Q: An asparagine in a target loop meets both the heavy and light chains of this antibody Fv. The target is a bacterial DUF2442 domain-containing protein: MFLHITAARYIDNYKVEVQFNNGRKGIADLAEVIKGPIFETLTDKNYFLLLKIDPDLETITWPNGIDIAPEYVYFQAFKNDPQLQDQFKTWGYVF

The starting design is: VH: QVQLVQSGAEVKKPGASVKVSCKASGYTITGSAMHWVRQAPGQGLEWMGYIRPAYGIAKYNEKFRGKATMTSDTSASTAYMELSSLRSDDTAVYYCARSTYHHLALDYWGQGTTVTVSS VL: DIVMTQSPSTLSASVGDRVTITCKASQDVYHSLAWYQQKPGKAPKLLISDANKLESGVPSRFSGSGSGTEFTLTISSLQPDDFATYFCQQIAFLPFTFGQGTKLEIK

Folding the sequences together gives this model.
């Protein structure tokens, strides 16, 4: 099953509460990627909070068309789950 | 050095189609987006859409949905825009221009391709 | 669509003048505003991104300011090379609309 984000809600700072098509729900802290050079345009928190689920991509998108991979959001939400570490290694997020 | 080189001018009859190419050099096109901007004679700039070559995903200004089709060939480092069912009011200069994910401003532009539609 | 309105539409000025061009957005576009220069028969050239970030190779006499709905481009001492048409563009919301342009002419 390909991973999709089915719901997202802005919490605070760069944190988003997300629900996935596998039934899991969690809080992803996106600060590291948002504050990095790749997503510099999203650093304004008043713009960041405008996130929505794109119905075609089934992931988080912003009004300028930037989106973020569901797998990366899943990693940030559950990065400390010992049962997911092999999956995160396969995705290239951990060694 | 980043450079965008577009295909040459085209003269078309109403109802025809045209495919404009934009060949990129000096960077890897999968790390950015390629936009298309038109400028009718004596007019301002009009954003048409962009394509992300890494994903093959295009986003269109709704005004051009169905008129323009944006594609890319990453092995050829080339983006394309096809205009279908040409009308005389499609006469314009069409620019390709790139952005990065960092700024989304159009930092490098092609030289423009003049498309003239006349009966 | 966000309407970007530039003023003035045409500006006549002399070498050495300080000129200011304004761009007004129909809604908040945050800092996501770019300025371009276009000379006849040429592609536009990016001058300023993010409202006030001067692009590499652009002379320091160019500056940008503003946020939200009102933005300005300033040329502190006009040079012969600066006679051109200037466009603003918002890049906060698809579609990324341009202003109608400001033609800067020699007086």
């Amino acid at each position: 099953m390909f991973l999709h984000i089915t719901a997202a809600r802005y919490i605070d700072n760069y944190k988003v509460e997300v629900q996935f098509n596998n039934g899991r729900k969690g809080i992803a802290d996106l600060a590291e990627v948002i504050k990095g050079p790749i997503f510099e345009t999203l650093t304004d928190k008043n713009y960041f909070l405008l996130l929505k689920i794109d119905p075609d991509l089934e992931t988080i998108t912003w009004p300028n068309g930037i989106d973020i991979a569901p797998e990366y959001v899943y990693f940030q939400a559950f990065k400390n789950d010992p049962q997911l570490q092999d999956q995160f290694k396969t995705w290239g997020y951990v060694f | 050095q980043v450079q965008l080189v577009q295909s040459g001018a085209e003269v078309k009859k109403p109802g025809a189609s045209v495919k404009v190419s934009c060949k990129a050099s000096g960077y890897t096109i999968t790390g950015s987006a390629m936009h298309w901007v038109r400028q009718a004679p004596g007019q301002g700039l009009e954003w048409m859409g962009y394509i992300r070559p890494a994903y093959g995903i295009a986003k269109y200004n709704e005004k051009f949905r169905g008129k323009a089709t944006m594609t890319s060939d990453t092995s050829a480092s080339t983006a394309y825009m096809e205009l279908s069912s040409l009308r005389s009011d499609d006469t314009a200069v069409y620019y390709c221009a790139r952005s990065t994910y960092h700024h989304l401003a159009l930092d490098y532009w092609g030289q423009g391709t003049t498309v003239t539609v006349s009966s | 669509d966000i309407v970007m309105t530039q003023s003035p539409s045409t500006l006549s000025a002399s070498v050495g003048d300080r000129v200011t061009i304004t761009c007004k957005a129909s809604q908040d576009v945050y800092h996501s505003l770019a300025w371009y220069q276009q000379k006849p028969g040429k592609a536009p050239k990016l001058l300023i991104s993010d409202a006030n970030k001067l692009e590499s190779g652009v002379p320091s006499r160019f500056s940008g300011s503003g946020s939200g709905t009102e933005f300005t481009l300033t040329i502190s001492s006009l040079q012969p090379d600066d006679f051109a048409t200037y466009f603003c563009q918002q890049i906060a919301f698809l579609p990324f609309t341009f202003g109608q342009g400001t033609k800067l002419e020699i007086k």

How do they fit together?

A: All structures and outcomes here are computed, not measured. H: and L: mark the antibody's heavy and light chains, each numbered sequentially, and unprefixed residues are the target's. That asparagine, N64, lies against CDR-L3 and CDR-H3. Elsewhere, salt bridges join H:R52 to D67, H:K59 to D54 and L:K53 to E40.

Q: H:Y101 in CDR-H3 grazes I66. Is H:Y101→R predicted to bind more strongly than the start, or more weakly?

A: Neither; predicted binding is equivalent, so the start stays. Arginine only brushes P37 and I38, nonpolar residues that seem to offer its charge nothing.

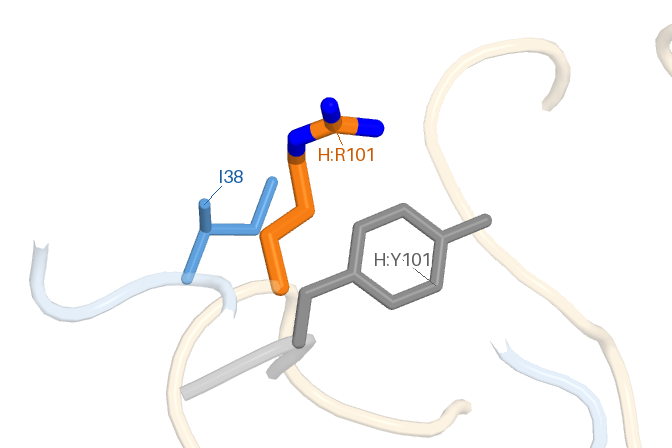
H:Y101→R beside target I38, with the old side chain gray, the new one orange and the target blue. Throughout, dashed lines are the polar contacts of just the one model drawn; some don't hold up in repeat predictions, and the text doesn't count them.

Q: L:Y30 in CDR-L1 rests against N46, Y47 and L50. Would L:Y30→G make a stronger or a weaker candidate?

A: Weaker, the prediction suggests. This design has no reliable modelled placement, but removing the ring probably uncovers that helical patch.

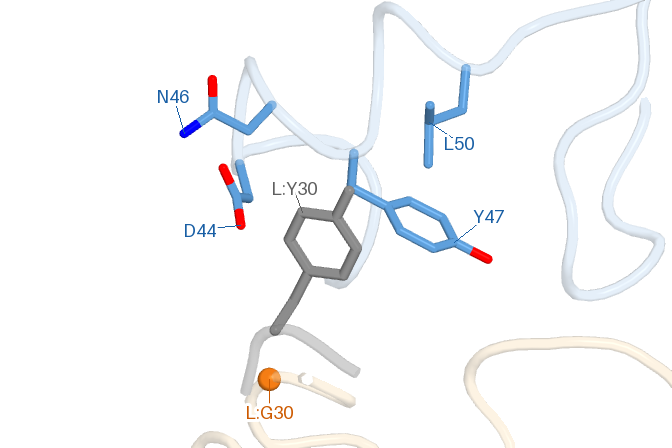
L:Y30→G with target D44, N46, Y47 and L50.

Q: L:F93 in CDR-L3 lies against L50 and P63. Is L:F93→W expected to increase affinity?

A: No change is expected. Tryptophan covers the same residues, and H:Y55 gains contact with L57. Either aromatic side chain apparently suits this nonpolar surface.

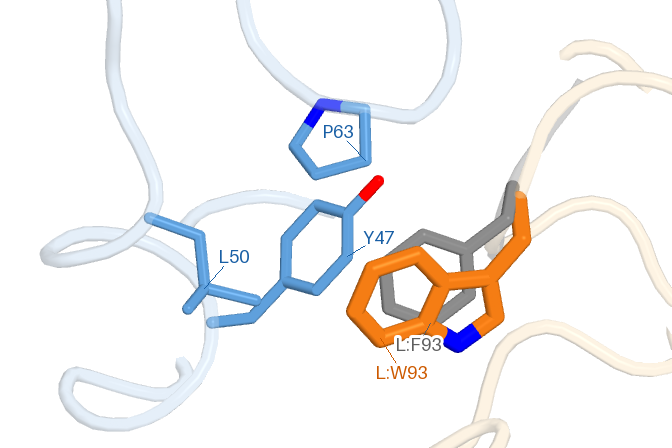
L:F93→W with target Y47, L50 and P63.

Q: L:F93→L replaces that ring on L50 and P63 with a branched chain. Which describes the design better, stronger or weaker?

A: Far weaker in predicted binding. Its contacts are uncertain, though leucine may lack the ring's reach and flat face.

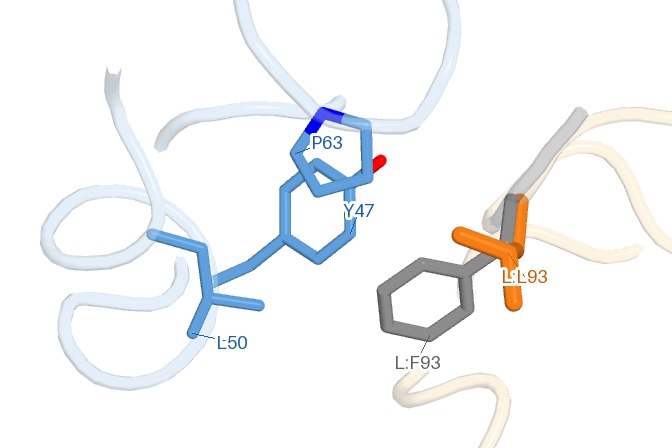
L:F93→L with target Y47, L50 and P63.

Q: The backbone of neighboring L:A92 hydrogen-bonds to Y47 and to the N64 backbone. Would L:A92→Y be a stronger or a weaker candidate?

A: Much weaker, as modelled, with no dependable bound arrangement. A backbone held so near the target probably leaves no room for tyrosine.

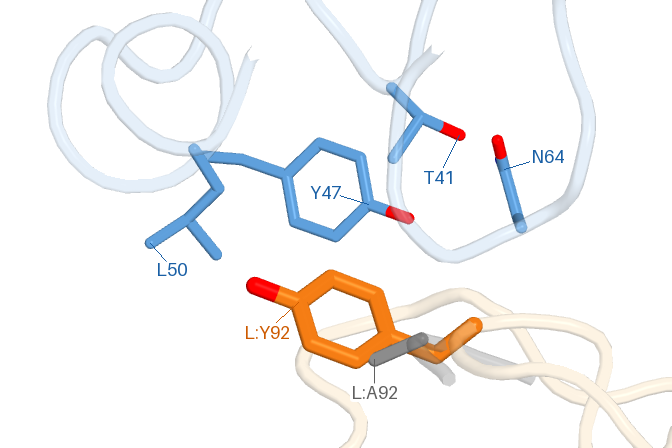
L:A92→Y with target T41, Y47, L50 and N64.

Q: H:L104 in CDR-H3 nestles against N64 and I66. Should H:L104→Y raise affinity?

A: No; a decrease is expected. The new geometry is unclear, but a longer, rigid side chain may fit poorly where leucine sits.

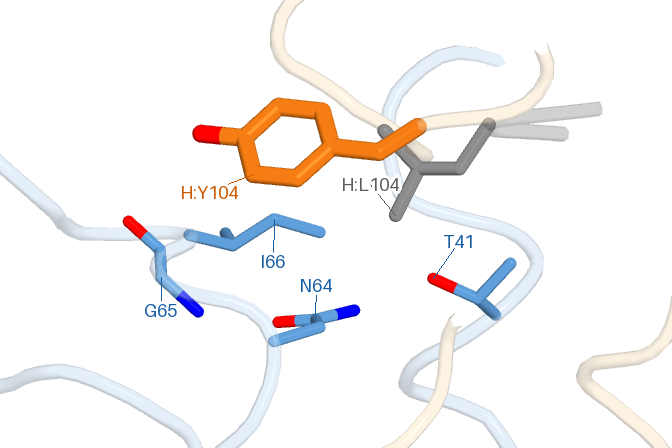
H:L104→Y with target T41, N64, G65 and I66.

Q: In the same loop, H:H102 touches I38. Does H:H102→W give a stronger binder or a weaker one?

A: Neither; it is predicted to bind about equally. Tryptophan reaches F39 as well as I38, with no evident benefit. The start remains the best design so far.

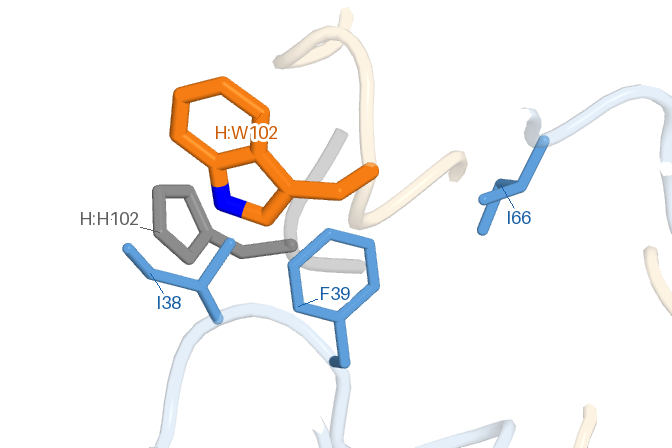
H:H102→W with target I38, F39 and I66, the old binder laid onto the new pose.

Q: L:S32 in CDR-L1 has no steady target contact. Would L:S32→L strengthen or weaken the candidate?

A: Strengthen it, by prediction, making this the best design so far. Leucine meets T41 and Y47, plausibly filling space that small, polar serine leaves open. Elsewhere, H:Y55 picks up L57, while L:L94 stops resting against N64.

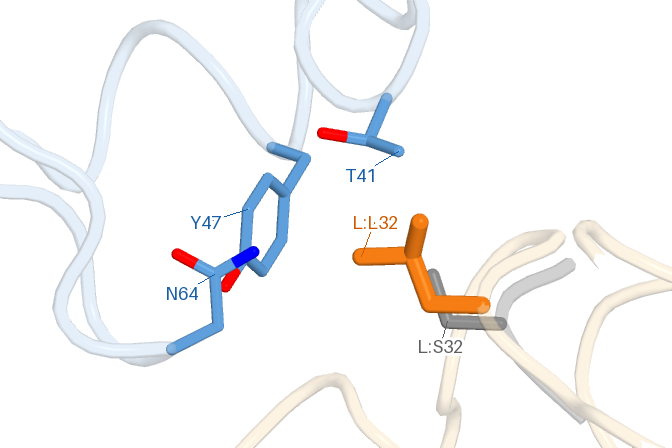
L:S32→L with target T41, Y47 and N64.

Q: With that leucine carried forward, adjacent L:H31 contacts T41. Is L:H31→K expected to increase affinity?

A: No, it is expected to stay level. Lysine finds no lasting partner, while L:L94 regains N64. The histidine's contact seems dispensable, or its loss is offset.

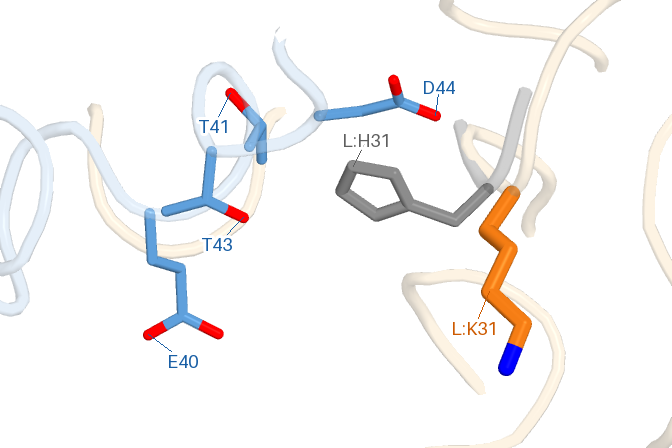
L:H31→K with target E40, T41, T43 and D44.

Q: H:H102 now lies against both I38 and F39. Is H:H102→Y stronger or weaker than the best design so far?

A: Neither, in computed binding. Tyrosine keeps those contacts and adds a hydrogen bond with T41 involving backbone. The contacts don't explain why that brings no gain.

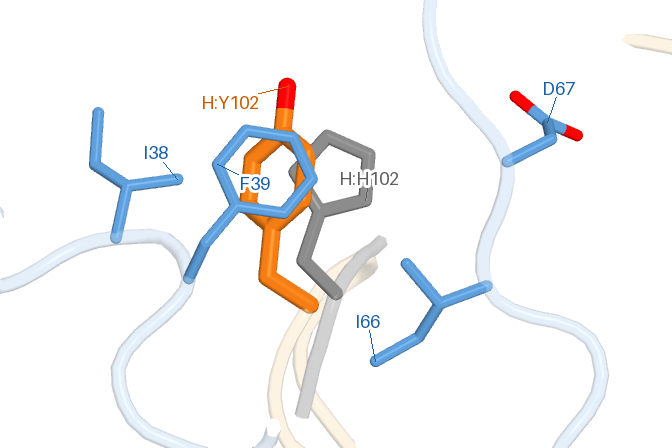
H:H102→Y with target I38, F39, I66 and D67.

Q: L:L32 sits against T41 and Y47. Would L:L32→H be a stronger or a weaker candidate?

A: Far weaker, according to the prediction, and it cannot be placed with confidence. A rigid, polar ring may be hard to bury where leucine fits.

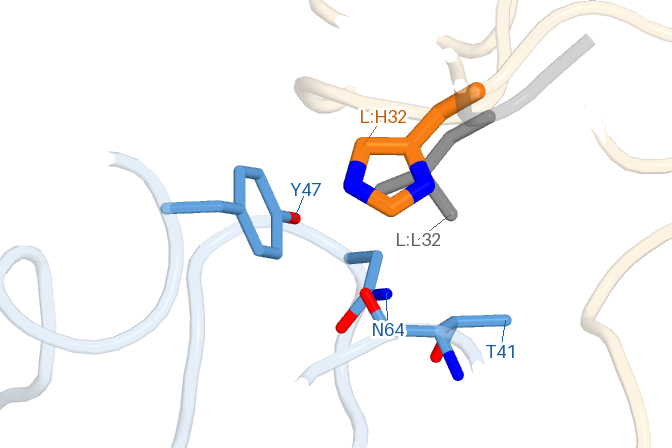
L:L32→H with target T41, Y47 and N64.

Q: H:Y55 in CDR-H2 leans on L57. Is higher affinity expected from H:Y55→R?

A: No change is expected, so tyrosine stays. Arginine keeps the L57 contact and forms a salt bridge with D67, which perhaps adds little because H:R52 already pairs with that aspartate.

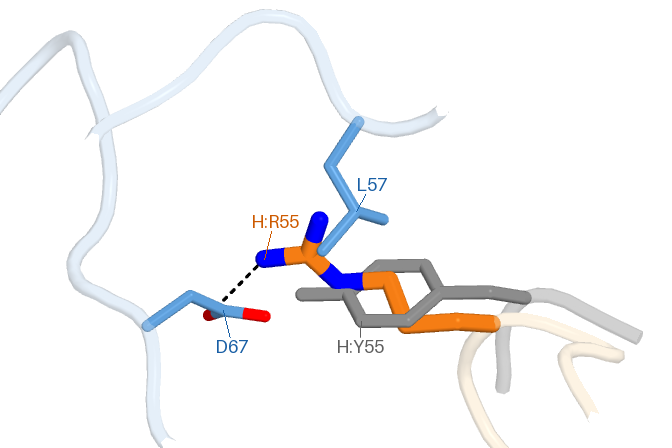
H:Y55→R with target L57 and D67.

Q: Back at L:A92, whose backbone bonds to Y47 and N64, is L:A92→L better described as stronger or weaker?

A: As a much weaker predicted binder, without a trustworthy structure. Leucine and tyrosine differ chemically yet fare alike, which points to size as the problem.

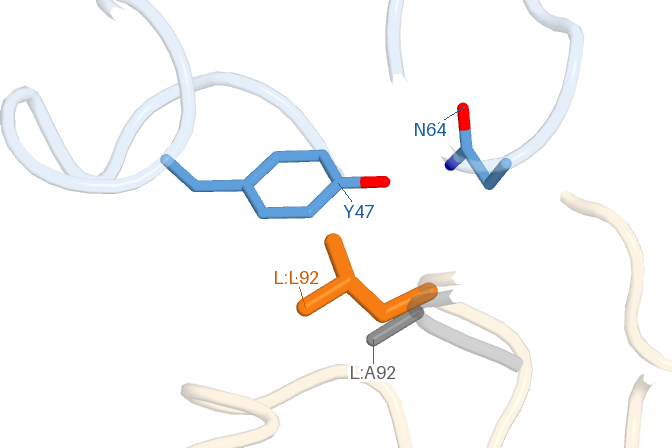
L:A92→L with target Y47 and N64, the variant laid onto the earlier design's pose.

Q: L:F93 still covers L50 and P63. With L:L32 present, would L:F93→L make a stronger or a weaker candidate?

A: Weaker, as modelled. Leucine loses L50 and only skims P63, supporting the idea that it cannot match an aromatic face.

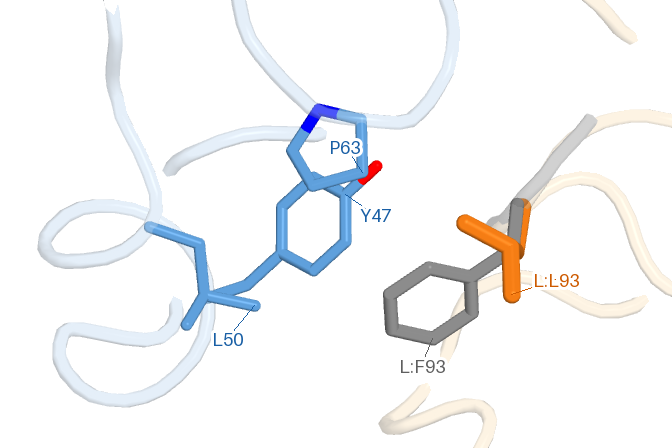
L:F93→L alongside target Y47, L50 and P63.

Q: At that same contact with L50 and P63, is L:F93→I expected to increase affinity?

A: No; a decrease is expected. Isoleucine holds P63 but not L50. L:L94 gains a backbone hydrogen bond with P63, while H:L104 loses I66. Being hydrophobic is apparently not enough here.

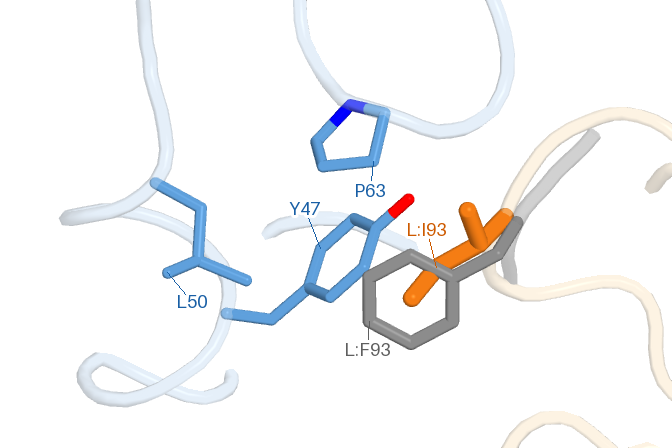
L:F93→I with target Y47, L50 and P63.

Q: H:H102→G removes the side chain lying on I38 and F39. Is that a stronger binder or a weaker one?

A: A stronger one, by prediction, and now the best design so far. Glycine only lightly touches I38, T41 and I66. Since histidine, tryptophan and tyrosine all fare similarly, glycine's flexibility or lack of bulk may let CDR-H3 settle better.

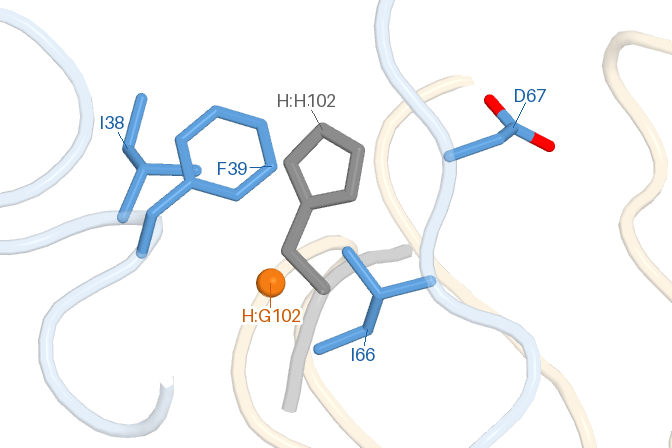
H:H102→G with target I38, F39, I66 and D67.

Q: Keeping that glycine, consider L:F96 in CDR-L3, which presses against N64. Would L:F96→H be a stronger or a weaker candidate?

A: Stronger, the prediction suggests, so it is kept. Histidine hydrogen-bonds to the N64 backbone, which phenylalanine's ring cannot do. That likely accounts for the gain, even though L:F93 loses contact with L50.

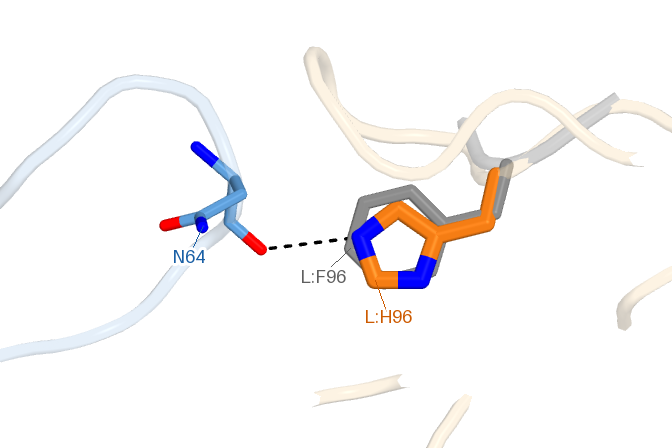
L:F96→H with target N64.

Q: Which design is best overall?

A: The one combining L:S32→L, H:H102→G and L:F96→H. It is predicted to bind far better than the start, with moderate confidence in its modelled interface. Its sequence is: VH: QVQLVQSGAEVKKPGASVKVSCKASGYTITGSAMHWVRQAPGQGLEWMGYIRPAYGIAKYNEKFRGKATMTSDTSASTAYMELSSLRSDDTAVYYCARSTYGHLALDYWGQGTTVTVSS VL: DIVMTQSPSTLSASVGDRVTITCKASQDVYHLLAWYQQKPGKAPKLLISDANKLESGVPSRFSGSGSGTEFTLTISSLQPDDFATYFCQQIAFLPHTFGQGTKLEIK

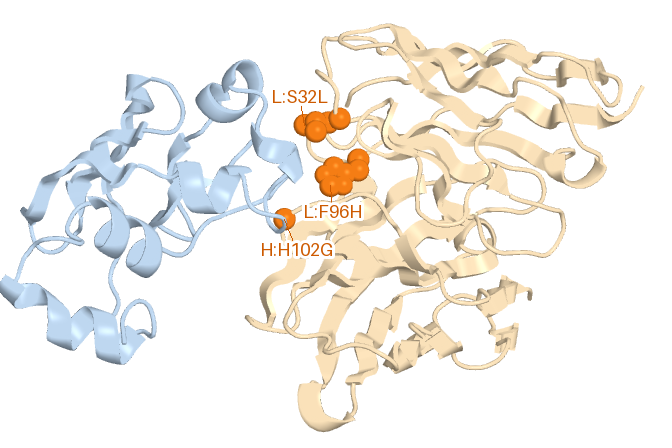
The whole final complex, with the target pale blue, the binder pale orange and side chains that differ from the start as orange spheres.

Q: What does this target want from a binder?

A: The predictions favor hydrogen bonds to the backbone around N64, with close-fitting side chains nearby. L:A92, L:L94, L:H96 and H:Y50 bond to the stretch from P63 to G65, and H:L104 supplies a leucine against N64 and I66. They also favor aromatic rings at L:Y30, over N46, Y47 and L50, and at L:F93, over P63, plus nonpolar L:L32 against T41 and Y47.

In CDR-H3, H:G102 is preferred to the rings tried. In the final model its backbone bonds to T41, H:H103 also touches T41, and H:Y101 meets F39 and hydrogen-bonds to D67. The salt bridges from H:R52, H:K59 and L:K53 persist, although no mutation tests them, and L:D50 sits near the like charge of E40.

The predictions argue against bulk at L:A92, tyrosine at H:L104, histidine at L:L32, glycine at L:Y30, and leucine or isoleucine at L:F93. They favor side chains matched to the local space and polarity, as an added contact alone often leaves expected affinity unchanged.